# Side-chain swaps in a minibinder against an S1 motif protein

The target is an S1 motif domain-containing protein from Actinomycetes: MDGCAGGPLGVVGPLDGPWLGRAAEGVEVGQRITAEVLSVDAERGRVLLSMAATEHRELWQFLKGLRCGDILSGTVAAIESFGVFVSLDDGPRHPVFPGVGFITFPELSWRRFEDPSEVVEVGRHVSCEFLHFDTWNGEARLSLRALRPDPFAVFAESTDVGQTLRGRVTKLVPFGAFVQVGDGIEGLVHLDELARVPVEAPEQVVRVDDEVSVVVLEIDTQRRRLLLSLRRV

The starting binder has 73 residues: MKSKFDEFDEQQEEEEEILDILLEILKILFYYYFKFKRRGKKNSKEFKIIEALIEILEEFILIFFPEYQKIKR

Here is the predicted structure of the unmutated complex.
């Protein structure tokens, strides 16, 4: 911090200090530090610094050498309420977390699940795609689902507008009903498409868990949106 | 067109942002949880405070974001 006296202000984030402590904790005004430049914000006159890059040099260099799309293997080390830690087969250990790899719950599967144990378990060996180096936490952010085809893209390639599908009503909202028509594929039936006669609420026509036939109105691959019709069946 | 479907998506995005913030706070609390556990300081006042905060925040998430996939420890 004081190493930038008379120049642009260097900013050290909470985990960009020693990873064993906060940047402000254990650092005093006038203290000399060693840090690596992470980025420069010329508009604000700020330089983002990391002390962890110099104190955990082996880990930092390992993570910095990874590229988006790299395939990494490891063992699930912990499943927590905010995500999954992976102990990588190669590279150094994390000084604090139980694994250098980290998978957020959305990156575990393209399918919804109620419990991460439906997808992975502690001790399981997995292969994941590297997304990016999280310099804040000193982690490799990983995706398990990236190694599987996106089911919406597969559905879009094999399904035509105007096609009739069987589905199950999964959720009712003020503007319509959501209908699952495939594994990992859900579409919306708008109020105007529930019945030929105007309805004020979807409960007037359907209930959750009803099995229905629907017609595909629109498939938007970019937004991953599927519009369906009940009345046109 | 800005449909009712778009309005639903906007509300869901706001709730997901709040949830994401809460999950990052949890990760910070677990950083210190693992730090104390690795050092064998499970009986410390600091560790007990961290455990209490984790428990409170996990219960808050369970109550206000019931569809979030959560593991009870």
């Amino acid at each position: 911090m004081d190493g930038c006296a008379g120049g642009p202000l260097g900013v050290v984030g909470p985990l960009d200090g020693p990873w064993l402590g906060r940047a402000a904790e254990g650092v005093e005004v006038g203290q000399r530090i060693t840090a690596e430049v992470l980025s420069v914000d010329a508009e604000r006159g700020r330089v983002l610094l990391s002390m962890a890059a110099t104190e955990h040099r082996e880990l930092w260099q390992f993570l910095k050498g990874l590229r988006c799309g790299d395939i990494l293997s490891g063992t699930v080390a912990a499943i927590e309420s905010f995500g999954v830690f992976v102990s990588l087969d190669d590279g150094p250990r994390h000084p604090v977390f139980p694994g250098v790899g980290f998978i957020t719950f959305p990156e575990l599967s393209w399918r919804r699940f109620e419990d991460p144990s439906e997808v992975v378990e502690v001790g399981r060996h997995v292969s994941c795609e590297f997304l990016h180096f999280d310099t804040w936490n000193g982690e490799a952010r990983l995706s398990l689902r990236a190694l599987r085809p996106d089911p919406f893209a597969v559905f879009a390639e094999s399904t035509d507008v105007g096609q009739t599908l069987r589905g199950r009503v999964t959720k009712l909202v003020p503007f319509g009903a959501f209908v699952q028509v495939g594994d990992g594929i859900e579409g919306l039936v708008h109020l105007d498409e529930l019945a030929r006669v105007p309805v004020e609420a979807p409960e007037q026509v359907v209930r959750v868990d009803d099995e229905v036939s629907v017609v595909v109105l629109e498939i938007d691959t970019q937004r991953r949106r599927l519009l369906l019709s009940l009345r046109r069946v | 067109m800005k449909s009712k479907f778009d309005e639903f998506d906007e509300q869901q995005e706001e709730e997901e942002e709040i949830l994401d913030i809460l999950l990052e706070i949890l990760k910070i609390l677990f950083y210190y949880y693992f730090k104390f556990k690795r050092r064998g300081k499970k009986n410390s006042k600091e560790f007990k405070i961290i455990e209490a905060l984790i428990e409170i925040l996990e219960e808050f998430i369970l109550i206000f974001f019931p569809e979030y996939q959560k593991i009870k420890r």

The binder's long first helix spans two target patches. One combines Phe175 and Phe178 with positively charged Arg225, and the other combines Phe82, Val96 and Phe97 with negatively charged Glu80. The binder's tail reaches target Phe105 and Phe113.

All structures and binding changes here are computed, not measured. Each candidate is compared with the current lead, initially the starting binder.

## 1. Y31L, F34N, Q69F

True or false: these swaps strengthen binding? False; predicted binding gets far weaker.

In the lead, binder Tyr31 hydrogen-bonds to the backbone of target Trp19 and Leu20, Phe34 rests against target Phe97, and Gln69 holds target Phe113. The candidate has no reliable pose, so its contacts are unknown.

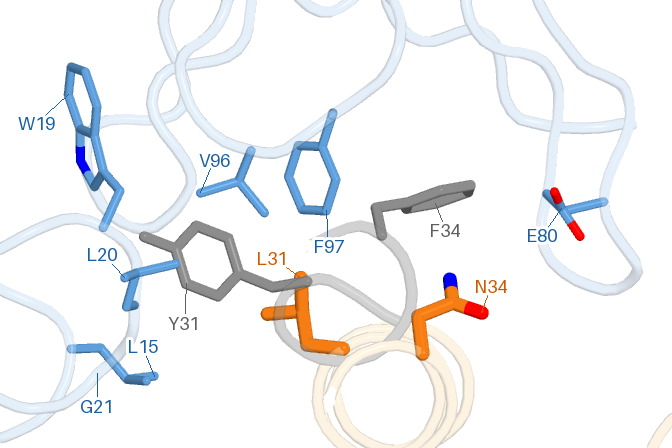
Y31L and F34N (old side chains gray, new orange) with target Trp19, Glu80 and Phe97 (blue). Throughout, dashed lines are the polar contacts of just the one model drawn; only those that persist from model to model count as bonds in the text.

## 2. L23Y, L26V, R38L, R73D

Do you think these swaps push affinity up or down? Sharply down, the prediction says.

Binder Leu23 and Leu26 originally cover target Phe82. Arg38 hydrogen-bonds to the target backbone at Val96 and Phe97, and Arg73 pairs with target Glu80, which aspartate might repel. Without a dependable new pose, the cause stays uncertain.

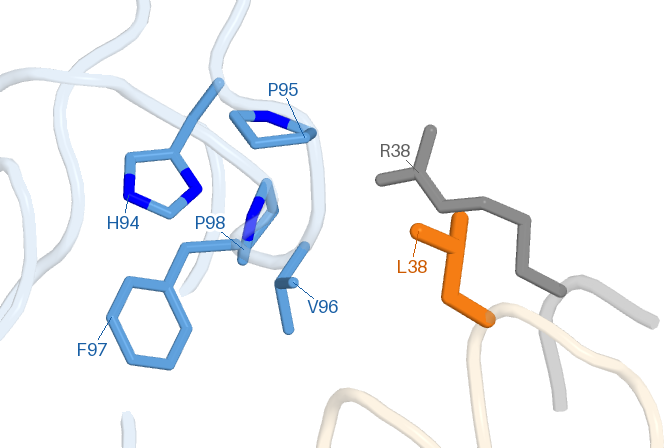
R38L with target Pro95, Val96 and Phe97.

## 3. F8Y, Q69L

Could this pair weaken the interaction? Unlikely; it is predicted to strengthen it, and becomes the current lead.

Early in the first helix, Tyr8 retains contact with target Phe175 and Phe178 and adds a hydrogen bond to Lys171. In the tail, Leu69 trades target Phe113 for Phe105 and Glu114. Either swap could supply the gain.

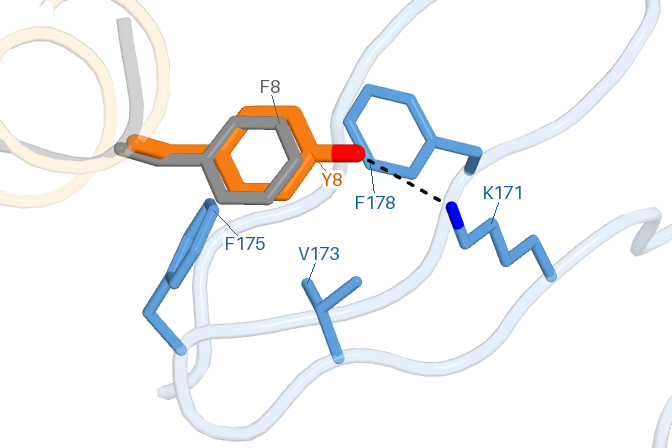
F8Y with target Lys171, Phe175 and Phe178.

## 4. K4R, E24Y

Would you rate these swaps positive, negative or null for affinity? Negative, as modelled.

Binder Arg4 leaves target Phe175 and pairs with Glu193. Tyr24 gives up a salt bridge with target Arg141 to touch Leu15 and Trp136. The pose shifts and binder Phe5 loses some packing; these losses may outweigh the gains.

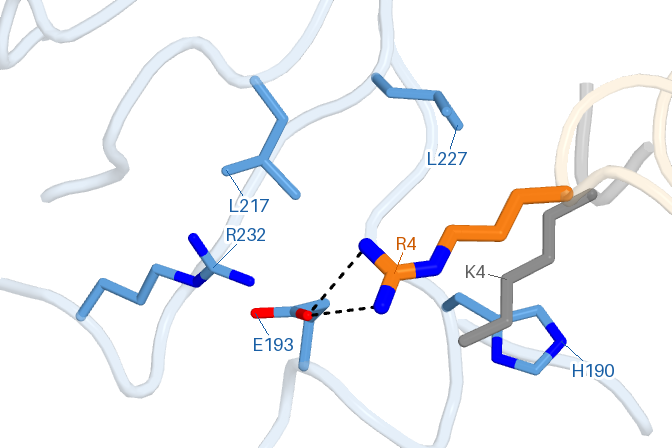
K4R with target His190, Glu193 and Leu227, the old binder laid onto the new pose.

## 5. Y8K

Imagine the current lead with only Y8K changed: how would its affinity compare? It is predicted to be lower.

Binder Tyr8 offers a ring to target Phe175 and Phe178 and a hydrogen bond to Lys171. Lysine lacks the ring and could be repelled by Lys171, though no trustworthy pose confirms this.

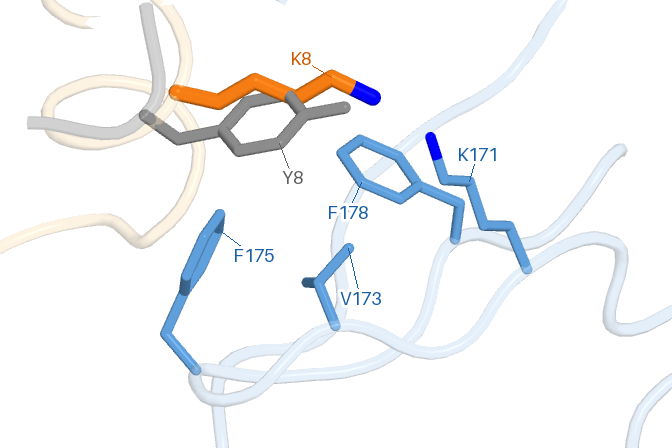
Y8K laid onto the earlier pose, with target Lys171, Phe175 and Phe178.

## 6. F34R

In what direction, if any, would F34R move binding? Upward in the prediction, so it is carried forward.

Late in the first helix, Phe34 lies against target Glu80, Phe85, Phe97 and Pro98. Arginine exchanges this packing for a salt bridge with Glu80. The binder also shifts, gaining bridges to target Arg141, Glu193 and Arg223, so the benefit may be partly indirect.

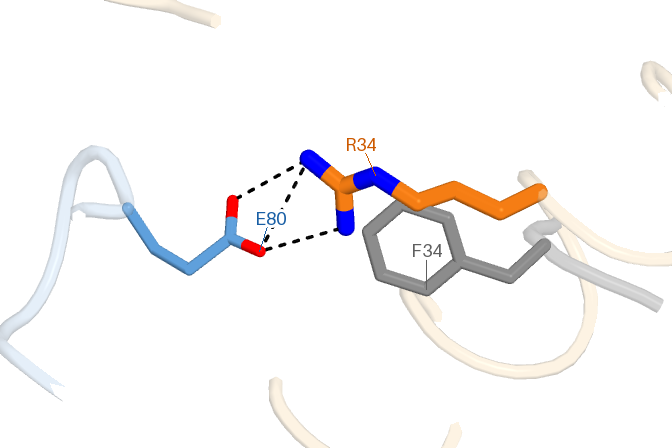
F34R with target Glu80, the old binder laid onto the new pose.

## 7. F5I

True or false: F5I strengthens binding? False; computed binding is essentially unchanged, and the lead stays.

Binder Phe5 touches target Arg225 and Leu227, while isoleucine reaches only Leu227. Binder Asp6 gains a salt bridge to target Arg223. The ring seems dispensable in this pose.

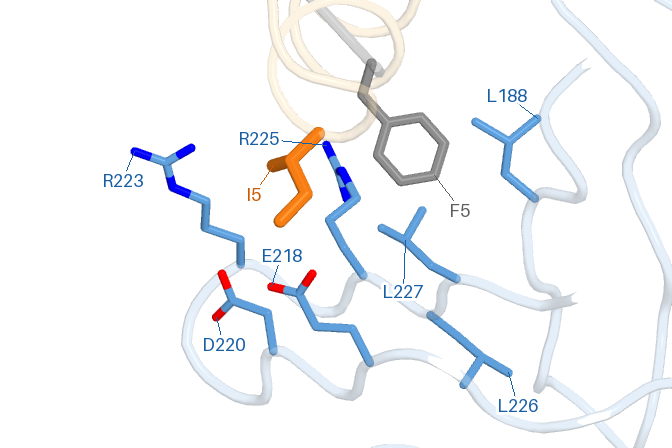
F5I with target Arg223, Arg225 and Leu227.

## 8. M1K, I21F

What is your guess for this pair, affinity up or down? Neither, the model suggests, so neither swap is kept.

Binder Met1 only grazes the target, and lysine finds no lasting partner. Binder position 21 meets target Trp136 with either side chain, so the larger ring apparently adds little.

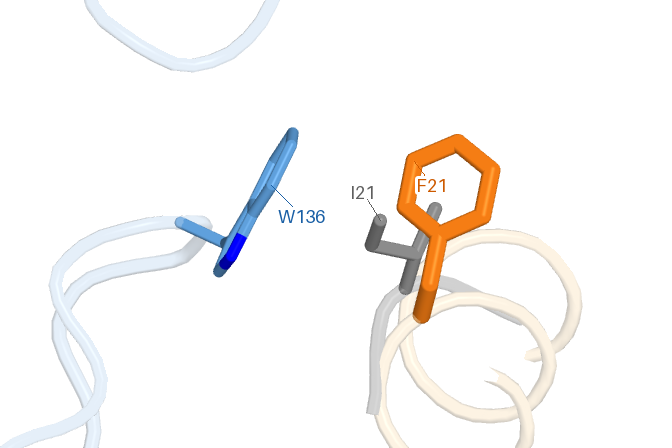
I21F with target Trp136.

## 9. K4P, F5L, D9E

Could these swaps weaken the interaction? Unlikely; predicted binding improves, and all three join the lead.

Binder Pro4 settles against target Phe175, giving up lysine's bridge to Glu193; proline is often tolerated near a helix's start. Leu5 exchanges target Leu227 for Phe175 and Leu188. Glu9 keeps the bridge to target Arg225 but loses Arg223, while binder Asp6 now pairs with both. Fuller coverage of this hydrophobic patch may explain the gain.

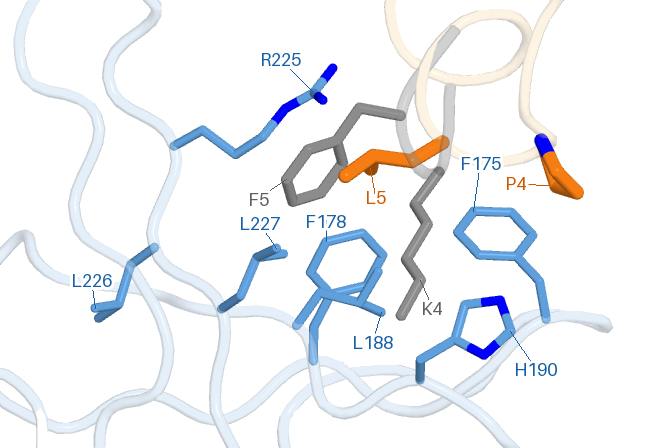
F5L and K4P with target Phe175, Leu188 and Arg225.

## 10. E16R, Y31F, R34Y, K70Y

Is this set positive, negative or null for affinity? Positive, by prediction, and it becomes the current lead.

As the pose shifts, binder Phe31 adds target Trp19 and Phe97 to its Val96 contact. Tyr34 replaces the salt bridge to target Glu80 with a hydrogen bond and covers Val96, Phe97 and Pro98, plausibly suiting both polar and oily neighbours. Tyr70 takes lysine's place against target Phe105, Phe113 and Pro116, adding Glu114. Binder Arg16 makes scant contact. No swap can be credited alone.

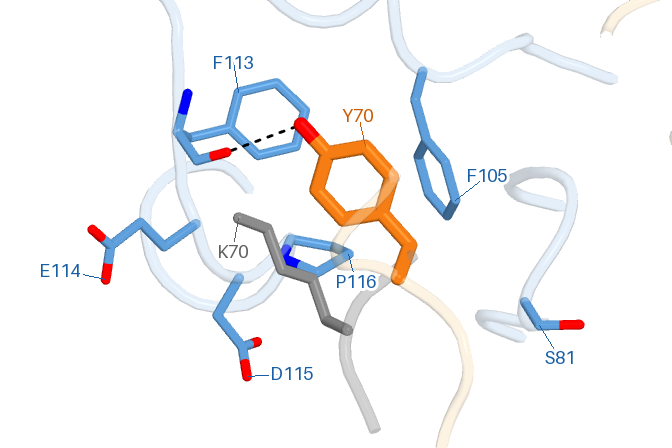
K70Y with target Phe105, Phe113, Glu114 and Pro116.

## 11. L26F, K35R

Picture the lead with just these swaps: how would affinity compare? It is expected to be far lower.

Binder Phe26 touches target Phe82, as leucine does. Arg35 loses lysine's hydrogen bonds to the target backbone at Trp19 and Gly21, and binder Tyr68 releases target Ser81 and Phe105. Lost bonds or added bulk could be responsible.

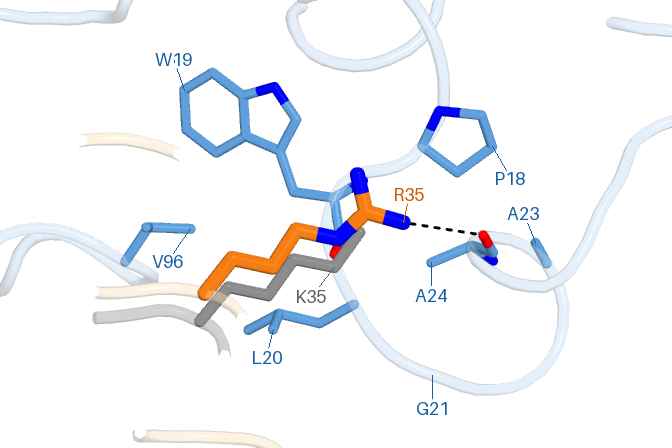
K35R with target Pro18, Trp19 and Gly21.

## 12. L26F, L69W

Which way, if any, would this pair move binding? Steeply downward, as computed.

Binder Phe26 still meets target Phe82, while Trp69 moves from target Glu114 to Arg112 and Phe113. As in the previous candidate, binder Lys27 loses target Phe85 and binder Tyr68 loses its bond to target Ser81. That casts suspicion on L26F, although it is never tested alone.

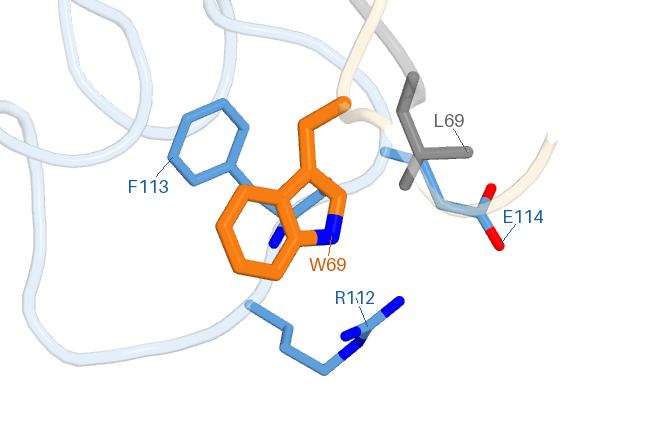
L69W with target Arg112, Phe113 and Glu114, the old binder laid onto the new pose.

## 13. D6Q, L26M, R38N, I71V

True or false: these swaps strengthen binding? False; modelled binding gets weaker.

Neutral Gln6 loses the binder's salt bridges from that position to target Arg223 and Arg225, a plausible cost. Asn38 keeps a hydrogen bond to target Val96 but loses arginine's packing. Binder Met26 and Val71 keep their predecessors' partners.

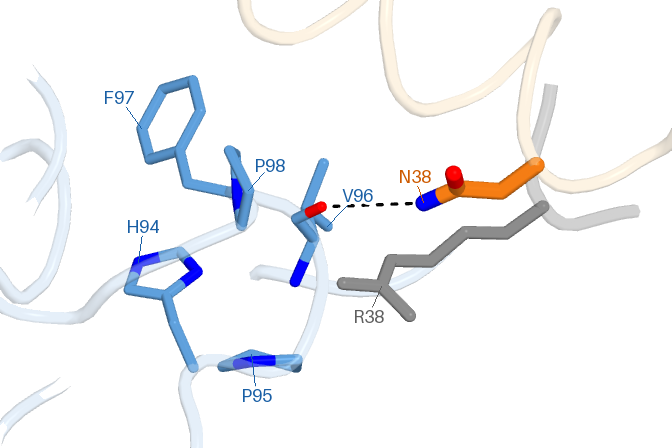
R38N with target Pro95, Val96 and Phe97.

## 14. I28T

Would you expect I28T to push affinity up or down? Neither direction, in the prediction; the lead stands.

The smaller, more polar threonine loses isoleucine's contact with target Leu15, while binder Tyr8 picks up target Val173. The lost contact appears to matter little.

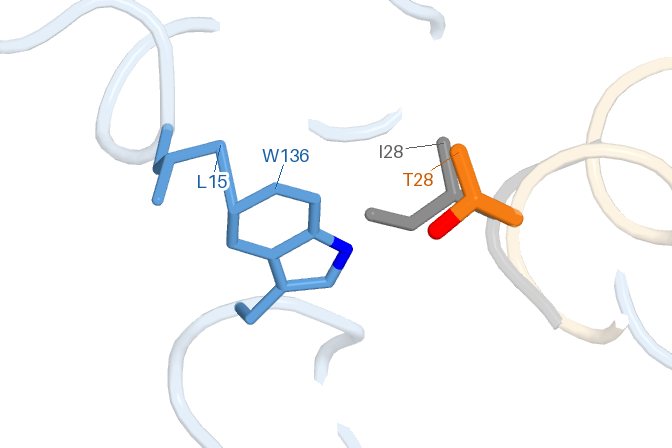
I28T with target Leu15 and Trp136.

## 15. L5Y, R38I

Could these swaps weaken the interaction? Unlikely; it is predicted to stay similar, and the lead is unchanged.

Binder Tyr5 keeps leucine's partners and adds target Leu227. Ile38 still touches target Val96 but loses the hydrogen bond there and the Pro95 contact. The effects may cancel, or both may be small.

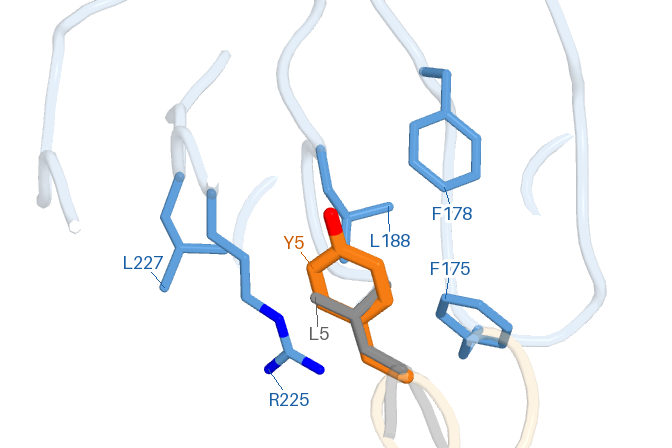
L5Y with target Phe175, Phe178, Leu188 and Leu227.

## 16. D6N, Y8E, R16K, K72R

How would you rate this set: positive, negative or null? Strongly negative for predicted affinity.

Binder Asn6 loses the bridges to target Arg223 and Arg225. Glu8 loses target Lys171 and Phe178 and only brushes Phe175. Binder position 16 makes little contact either way, and Arg72's new bridge to target Asp115 apparently cannot compensate.

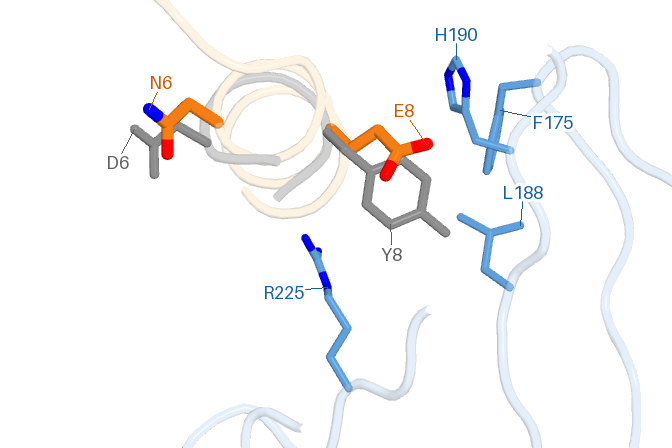
Y8E and D6N with target Phe175 and Arg225, the old binder laid onto the new pose.

## The resulting design

Candidate 10 is the best overall: MKSPLDEYEEQQEEEREILDILLEILKILFFYYYKFKRRGKKNSKEFKIIEALIEILEEFILIFFPEYLYIKR

It carries K4P, F5L, F8Y, D9E, E16R, Y31F, F34Y, Q69L and K70Y. Its interface is modelled with confidence, and its predicted binding is far better than the starting binder's.

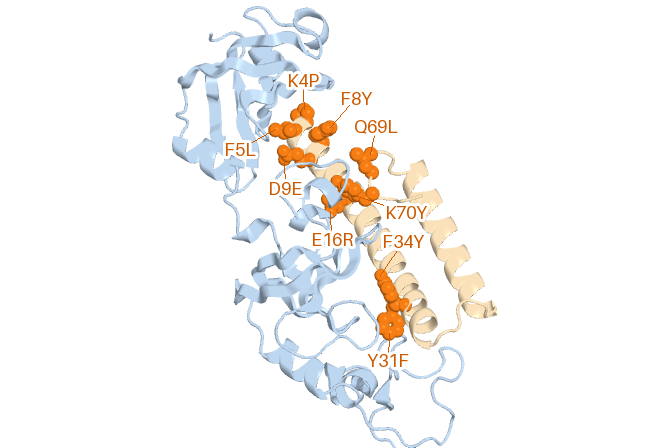
The final complex, with the target pale blue, the binder pale orange and changed side chains as orange spheres.

## What this target wants

At the target's Phe175 patch, the predictions favor binder Pro4, a hydrophobic or aromatic residue at 5, tyrosine at 8, and acids at 6 and 9 facing the target's arginines.

Further along the binder, they favor leucines at 23 and 26 against target Phe82, an aromatic ring at 31, a partner for target Glu80 at 34 (tyrosine or arginine), and Lys35 bonding to the target backbone. In the tail, Tyr68 and Tyr70 combine packing with hydrogen bonds.

They disfavor a charge at binder position 8, a neutral amide at 6 and probably phenylalanine at 26. Most of these preferences rest on grouped swaps, so the clearest evidence concerns positions 8 and 34, where single swaps change the predicted outcome.